The starting design is a 92-residue minibinder of three helices, set against uroporphyrinogen-III synthase from Geomicrobium sp. JCM 19055.

Target sequence: MIVTRSQGDVEPDPLMRVLHQKGIDAVHIPLVQQRAIHVDVTSIELERYDWIIFTSANAVKYFHDHYKATHFPSSVKVATVGKKTADVAKHYDYPVLINPEQRFTAESLYEELEPRVKKGDRVLIPNSKQSRDLLETKLTGLGARVDVHAFYETIPSTNLTRDQLSMLNNPIYPWCLRVRVR

Starting binder: GEEEEEEDDKEFFKRLRKVVKQLLKLLKDLTPEEREELKEALKEYAMKEFLKFVGDTDDEELYEKYKKEFDKFWEKTMDPEWDEQLKKNRKR

The two are predicted to dock like this:
Amino acid sequence: MIVTRSQGDVEPDPLMRVLHQKGIDAVHIPLVQQRAIHVDVTSIELERYDWIIFTSANAVKYFHDHYKATHFPSSVKVATVGKKTADVAKHYDYPVLINPEQRFTAESLYEELEPRVKKGDRVLIPNSKQSRDLLETKLTGLGARVDVHAFYETIPSTNLTRDQLSMLNNPIYPWCLRVRVR
Amino acid sequence: GEEEEEEDDKEFFKRLRKVVKQLLKLLKDLTPEEREELKEALKEYAMKEFLKFVGDTDDEELYEKYKKEFDKFWEKTMDPEWDEQLKKNRKR
Repeated sequence: MIVTRSQGDVEPDPLMRVLHQKGIDAVHIPLVQQRAIHVDVTSIELERYDWIIFTSANAVKYFHDHYKATHFPSSVKVATVGKKTADVAKHYDYPVLINPEQRFTAESLYEELEPRVKKGDRVLIPNSKQSRDLLETKLTGLGARVDVHAFYETIPSTNLTRDQLSMLNNPIYPWCLRVRVR
Repeated sequence: GEEEEEEDDKEFFKRLRKVVKQLLKLLKDLTPEEREELKEALKEYAMKEFLKFVGDTDDEELYEKYKKEFDKFWEKTMDPEWDEQLKKNRKR
């Protein structure tokens, strides 16, 4: 049995639908996996920042996993690029001040940030190791001091969790898919 | 950095090729319509995994750029691989 779930959405996975129509009981083991990168939260103190900017929902989730035991400072403003990212940030009670409404791009977010970011403002951008940062140069051009920091990475799947191994007790395809052979 | 990321990209696509081979081996009696449906479903799945792999971004412009990169790769590499595996899996 393969379960693929989008956060907040219930859309059938087209691949799983096709396989199920062919009578294949398959277990999905993703091609990639995400894992946290260790961050010493005592070395990155949130109250030193004026802004935290998120460009993905997973950046919010992994940031939260690192800081969930830390009270979020009221002095820090939060900005997000996309609606999904904003929704996740609000779910964790982060105070999203800026999220573009018409175009979900770093350029649109920058246009809203420009009148609010002051020279000398400190900005944290929690990202993945693979993320391409689109805002650092522009914000530095405003005189901000920008720290881009990796909180997670996406790697090819190499290890199975105990839950994934438990799901493989059923007959399935060897890689991402298994077929029950009778 | 960049060289390490390029090696991870190669590993992603190597694994995708393995999935194609395994899937077609197990579904060898597909009709032409079923083959096309499976190919499109696999492409959608692989694109979603690729987008997580290269950036995991809500930025719409970067997202579309990555989708175009994936489409170019798919046309160049996976379409021929798909056709080759179908030939190997034919009866007779």

The binder's first two helices cover a largely nonpolar stretch of the target that includes Leu15, Val18, Leu31, Val32 and Pro156. An acidic loop leading into the third helix hydrogen-bonds near target Thr55, Thr85 and Phe104. Every structure and effect on binding described here comes from computation, not experiment. Mutations are always in the binder, and each mutant is compared with the baseline, the best design so far.

## Mutant 1

Q: Arg15 lies against target Pro156 and Trp175 and bonds to the Ser157 backbone. Lys52 touches target Val32 and Thr154, Glu60 bonds to target Phe104, and Tyr66 grazes target Arg132. What does R15N/K52E/E60M/Y66L do?

A: It is predicted to be severely damaging. No reliable binding pose emerges, so contacts cannot show which mutation is responsible.

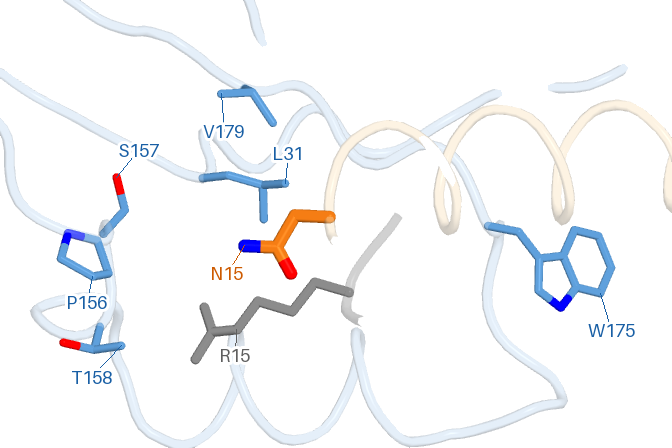
R15N near target Pro156, Ser157 and Trp175, with the old side chain gray, the new one orange and target residues blue. Only one of the repeated predictions is pictured each time, with dashes for its possible hydrogen bonds; some don't hold up in repeat predictions, and the text doesn't count them.

## Mutant 2

Q: Leu26 touches target Val179, Leu42 touches target Leu15, and Glu49 bonds to the backbone of target Leu31 and Val32. Met78 has no lasting contact. How does L26K/L42F/E49Q/M78L fare?

A: It is predicted to be tolerated, and the baseline stays. Phe42 still meets target Leu15, while Lys26 only brushes target Val181. Gln49 keeps the backbone bonds, which suggests they need no charge.

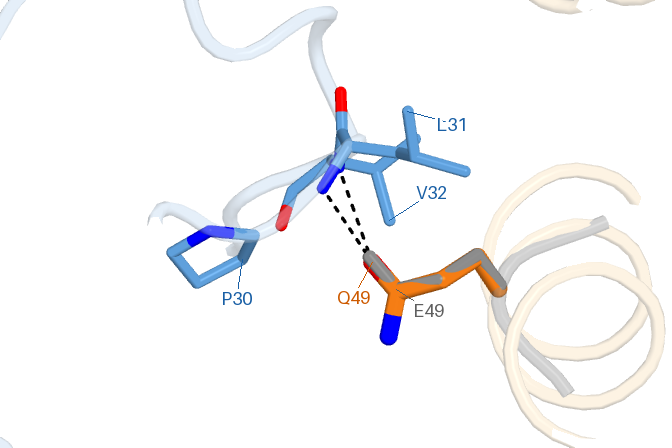
E49Q beside target Pro30, Leu31 and Val32.

## Mutant 3

Q: Glu11 rests on target Pro156, Val19 on target Trp175 and Cys176, and Gln22 lightly on target Pro174 and Trp175. Asp59 touches target Thr105 and Leu134 and bonds to Ala106. What follows from E11F/V19A/Q22D/D59E?

A: The set is computed to be unfavorable. Phe11 keeps target Pro156 and Asp22 finds Ile172 and Tyr173, but Ala19 loses most of its packing. Glu59 retains its bond while neighboring Asp58 loses one to target Thr55. Either loss could contribute.

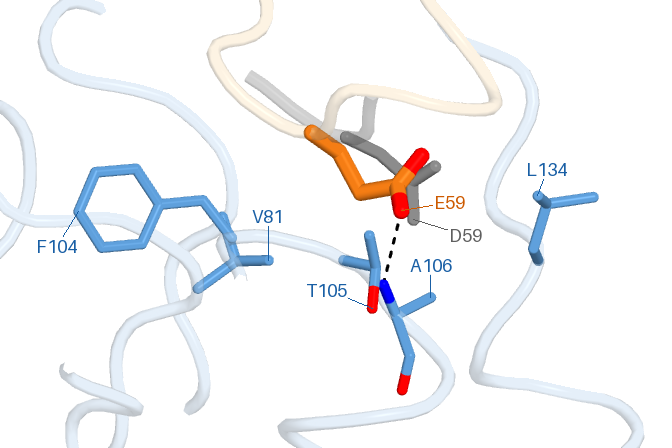
D59E near target Val81, Thr105, Ala106 and Leu134.

## Mutant 4

Q: Leu26 contacts target Val179, and Glu44 contacts target Pro14. Does L26M/E44T matter?

A: The pair is computed to be neutral and is not kept. Met26 lies on target Pro174, and Thr44 scarcely reaches target Pro14. Neither original contact appears essential.

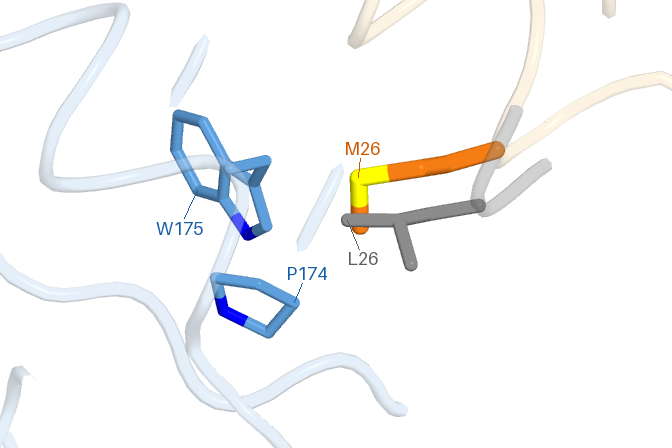
L26M near target Pro174 and Trp175, with the old binder laid onto the new pose.

## Mutant 5

Q: Leu38 sits on target Val18. Tyr45 covers target Leu15, His28 and Leu31, hydrogen-bonding to the latter two, and Glu60 bonds to target Phe104. What about L38A/Y45T/E60K?

A: This mutant is predicted to be damaging. Ala38 hardly reaches the target, Thr45 touches only target Asp13, and Lys60 keeps the main-chain pairing but loses the side-chain bond. Threonine is probably too short to replace tyrosine's ring and hydroxyl, though all three mutations remove something.

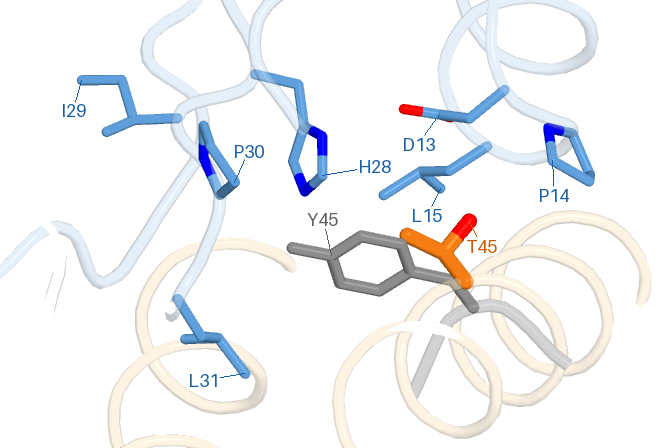
Y45T among target Asp13, Leu15, His28 and Leu31.

## Mutant 6

Q: Leu23 grazes target Leu15, Leu19 and Leu177, and Glu37 touches target Val18. Phe53 spans target Val32, Thr154, Ile155 and Pro156. What is the effect of L23A/E37L/F53I?

A: It is computed to be unfavorable. Leu37 keeps target Val18, but Ala23 only skims Leu177 and Ile53 holds only Val32. Isoleucine, branched close to the backbone, may fit this patch poorly.

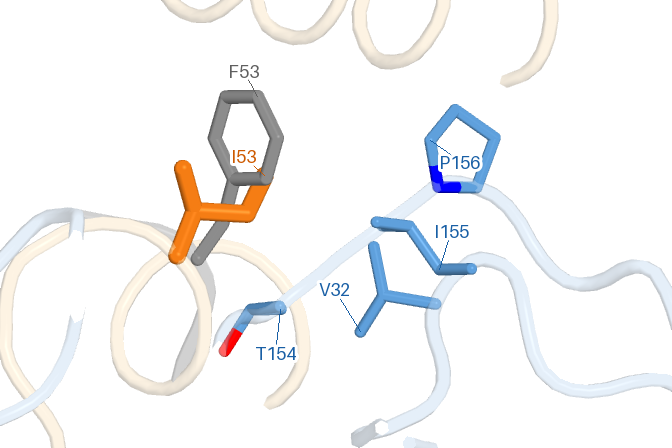
F53I beside target Val32, Thr154, Ile155 and Pro156.

## Mutant 7

Q: Asp8 brushes target Pro156, Leu27 touches target Ile24, Leu38 touches target Val18, and Met78 has no steady partner. How does D8E/L27I/L38I/M78L compare?

A: It is predicted to be tolerated, leaving the baseline in place. Ile38 moves onto target Leu19, while Ile27 and Glu8 graze target Ile24 and Gln130 respectively. The swaps preserve each residue's chemistry, which may explain the indifference.

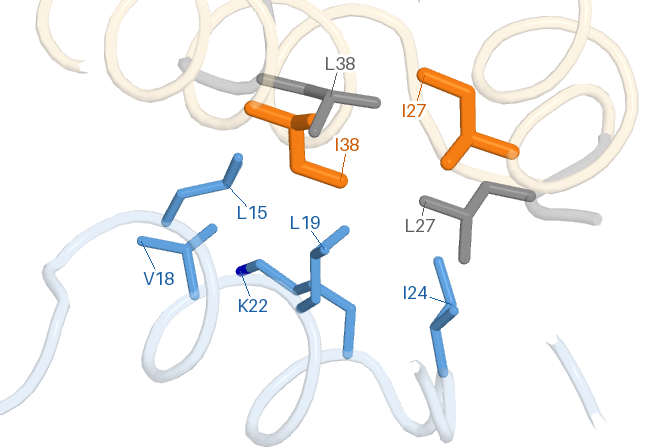
L38I and L27I near target Val18, Leu19 and Ile24.

## Mutant 8

Q: Arg15 meets target Pro156, Ser157 and Trp175, and Leu16 skims target Leu31. Leu26 touches target Val179, and the Gly55 backbone bonds to target Ser131. What does R15F/L16F/L26V/G55N bring?

A: The combination is predicted to be damaging. Both phenylalanines reach target Leu31 and Val26 finds Pro174, but the bonds to target Ser157 and Ser131 vanish, as does Asp58's bond to target Thr55. Replacing flexible glycine may disturb the loop.

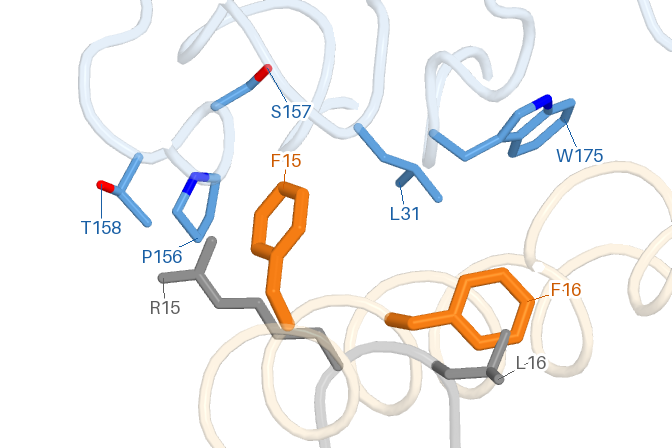
R15F and L16F near target Leu31, Pro156 and Ser157.

## Mutant 9

Q: Ala41 touches target Pro14 and Leu15. Asp58 pairs main chains with target Thr55, lies on Gly82 and bonds to Thr85. What happens with A41L/D58E?

A: The pair is predicted to be advantageous and becomes the baseline. Leu41 packs against target Leu15 and Val18. Glu58 keeps the old bonds and adds others to the backbone of target Lys83 and Lys84. Its longer reach plausibly places the carboxylate at the start of that helix, where free backbone NH groups welcome negative charge. Either mutation could supply the gain.

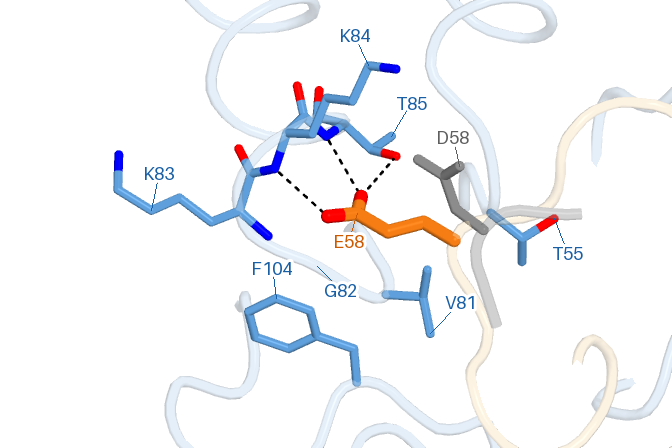
D58E beside target Thr55, Gly82, Lys83, Lys84 and Thr85.

## Mutant 10

Q: In this baseline, Leu30 grazes target Lys22 and Glu49 bonds to target Leu31. Asp59 contacts target Val81, Thr105 and Ala106, and Tyr66 bonds to the backbone of target Arg132. How does L30T/E49D/D59N/Y66R fare?

A: It is computed to be unfavorable, and the pose shifts. Thr30 and Asp49 keep their partners, but Asn59 loses the bond to target Ala106 and Arg66 has no steady contact. Those lost backbone bonds are plausible causes.

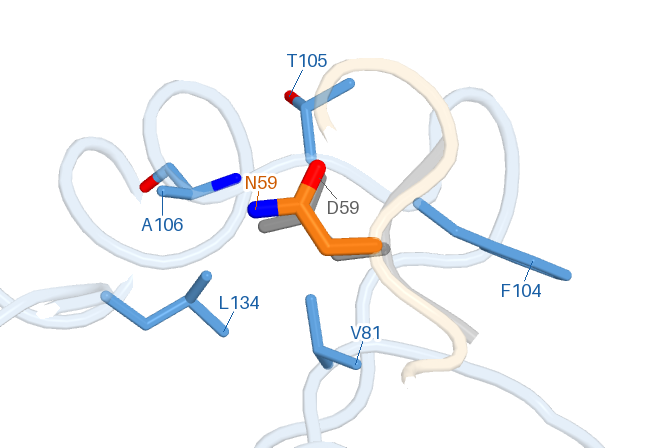
D59N near target Val81, Thr105 and Ala106.

## Mutant 11

Q: Asp56 lightly touches target Gln34, Ser56 and Asn58. Binder Glu58, Asp59 and Tyr66 bond to the target backbone at Lys83 through Thr85, Ala106 and Arg132 respectively. What does D56L/E58Q/D59M/Y66Q do?

A: It is predicted to be strongly damaging, with no trustworthy pose. Stripping three carboxylates from the loop probably undoes its hydrogen bonding, although no single mutation can be blamed.

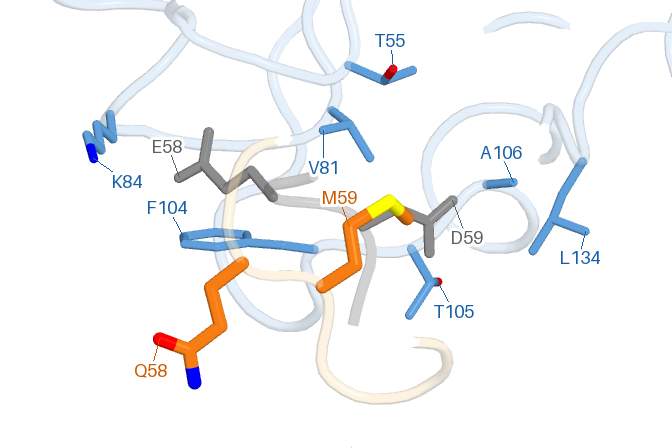
E58Q and D59M near target Lys84, Thr85 and Ala106, with the mutant laid onto the earlier design's pose.

## Mutant 12

Q: Glu49 bonds to target Leu31. Glu61 touches target Thr105 and Leu134 and sits near the like charge of Glu107, while Glu81 has no lasting contact. What about E49Q/E61D/E81L?

A: The computed effect is unfavorable. Gln49 bonds to target Leu31 and Val32, and Asp61 trades target Leu134 for a salt bridge with Arg103. Binder Asp9 loses its bridge to target Arg132, but the contacts offer no clear explanation.

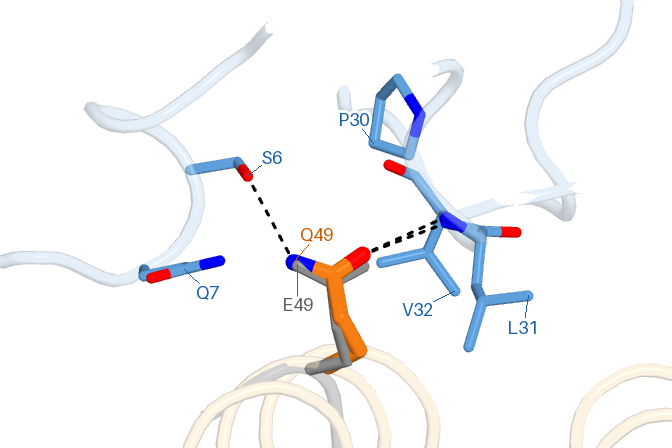
E49Q beside target Pro30, Leu31 and Val32.

## Mutant 13

Q: Arg15 now only brushes target Pro156 and Arg178. The backbones of Lys52 and Gly55 bond to target Thr154 and Tyr152 respectively. What follows from R15Q/K52M/G55D?

A: The mutant is predicted to be damaging. Gln15 has no steady partner, Met52 lies on target Pro30 and Val32, and Asp55 bonds to target Gln34, Asn58 and Tyr152. These gains may not repay the lost backbone bonds to target Thr154 and, from binder Val54, to Ser131.

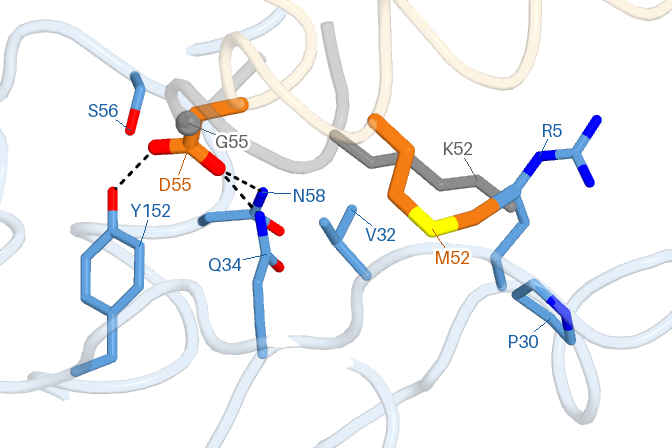
G55D and K52M near target Pro30, Val32, Gln34, Asn58 and Tyr152.

## Mutant 14

Q: Val19 skims target Leu31, Trp175 and Cys176, Gln22 skims target Trp175, and Leu23 touches target Leu19. Glu58 bonds to target Thr55 and Lys83 through Thr85. How does V19I/Q22R/L23V/E58D compare?

A: It is computed to be unfavorable. Ile19 meets target Leu31 and Arg22 meets Pro174, but Val23 loses contact. Asp58 lacks the bonds to target Thr55 and Lys83, consistent with glutamate's length being useful here.

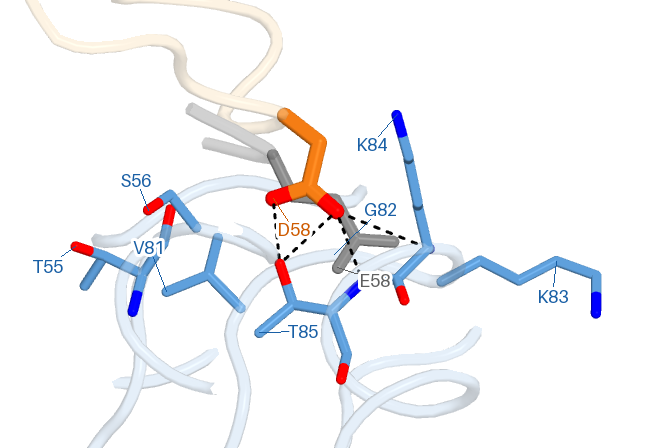
E58D beside target Thr55, Lys83, Lys84 and Thr85.

## Mutant 15

Q: Glu11 has no steady contact, and Arg15 grazes target Pro156 and Arg178. Leu27 touches target Leu19 and Ile24, and Phe53 touches target Gln130 and Thr154. What is the effect of E11I/R15Q/L27A/F53L?

A: It is computed to be favorable, and all four mutations enter the baseline. In a shifted pose, Ile11 rests on target Pro156 and Leu53 spans target Val32, Thr154, Ile155 and Pro156. Gln15 barely engages and Ala27 loses contact, so nonpolar packing around target Pro156 is the likelier source of the gain.

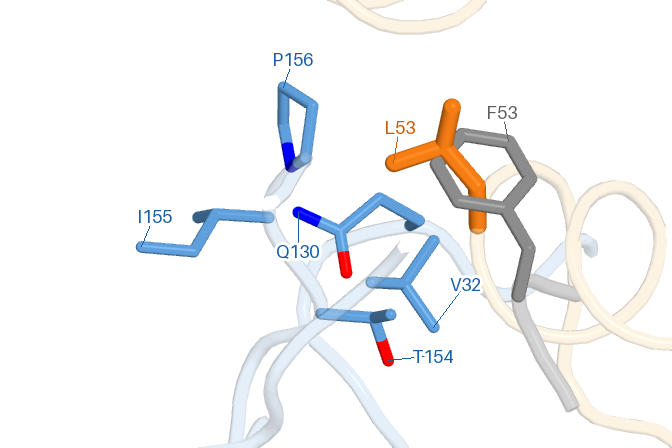
F53L among target Val32, Thr154, Ile155 and Pro156.

## Mutant 16

Q: Glu5 has no regular partner, and Gln22 touches target Leu168. Asp56 bonds to target Gln34, Ser56, Asn58 and Tyr152, and Glu60 to target Phe104. What does E5D/Q22F/D56L/E60M bring?

A: The prediction is that it is highly damaging. The pose shifts, with Asp5 bridging to target Arg132 and Phe22 lying on Tyr173. Leu56 loses its hydrogen bonds and Met60 keeps only the main-chain one. Nonpolar side chains cannot replace carboxylate bonds, a reading that also fits mutants 1 and 11.

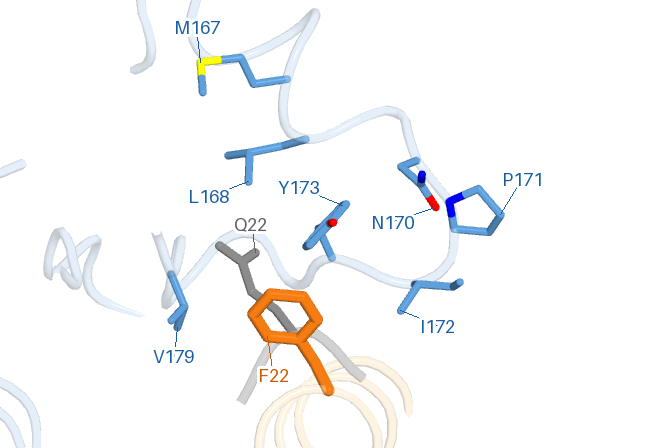
Q22F near target Leu168, Ile172 and Tyr173.

## Mutant 17

Q: Lys14, Leu51 and Glu81 all lack steady contact with the target. Does K14F/L51V/E81L matter?

A: It is predicted to be advantageous and becomes the baseline. Phe14 settles among target Leu160, Gln164, Met167, Leu168 and Trp175, and binder Glu5 gains salt bridges to target Arg180 and Arg182. Val51 and Leu81 make no lasting contact, so burying the aromatic ring is the likeliest reason, though it is not tested alone.

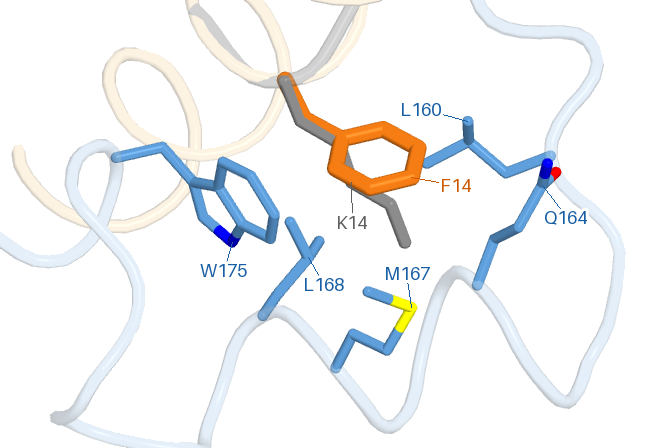
K14F among target Leu160, Gln164, Met167, Leu168 and Trp175, with the old binder laid onto the new pose.

## The best design

Mutant 17 is the best overall, carrying E11I/K14F/R15Q/L27A/A41L/L51V/F53L/D58E/E81L. It is computed to be far more favorable than the start, with a confidently modelled interface.

Final binder: GEEEEEEDDKIFFFQLRKVVKQLLKLAKDLTPEEREELKELLKEYAMKEFVKLVGDTEDEELYEKYKKEFDKFWEKTMDPLWDEQLKKNRKR

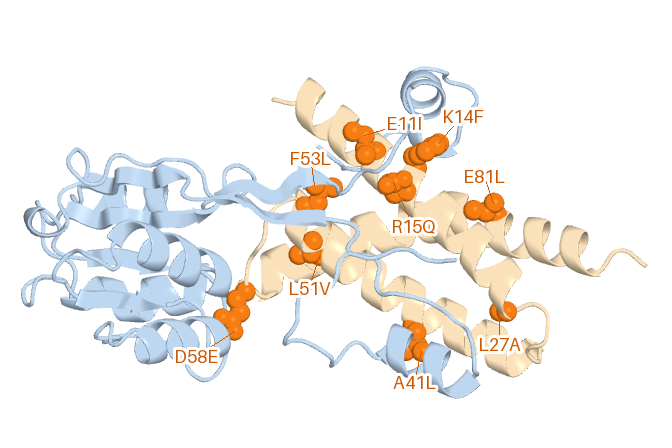
The whole final complex, with the target pale blue, the binder pale orange and side chains that differ from the start as orange spheres.

## What this target wants

The predictions favor nonpolar packing from the binder's first two helices: an aromatic ring at 14 against target Leu160, Leu168 and Trp175, isoleucine at 11 on target Pro156, leucine at 53 on target Val32 and Ile155, and leucine at 41 on target Leu15 and Val18. Tyr45 adds both packing and hydrogen bonds at target His28 and Leu31.

They also favor an acidic loop, with Asp56 facing target Gln34, Asn58 and Tyr152, Glu58 capping the target helix at Lys83 through Thr85, and Asp59 and Glu60 bonding to the backbone of target Ala106 and Phe104.

Binder positions 26, 27 and 44 look more forgiving. The changes to avoid are nonpolar replacements for the loop's acids, loss of Gly55, and smaller side chains at 23 or 45. Since mutations always come in groups, each of these preferences remains an inference.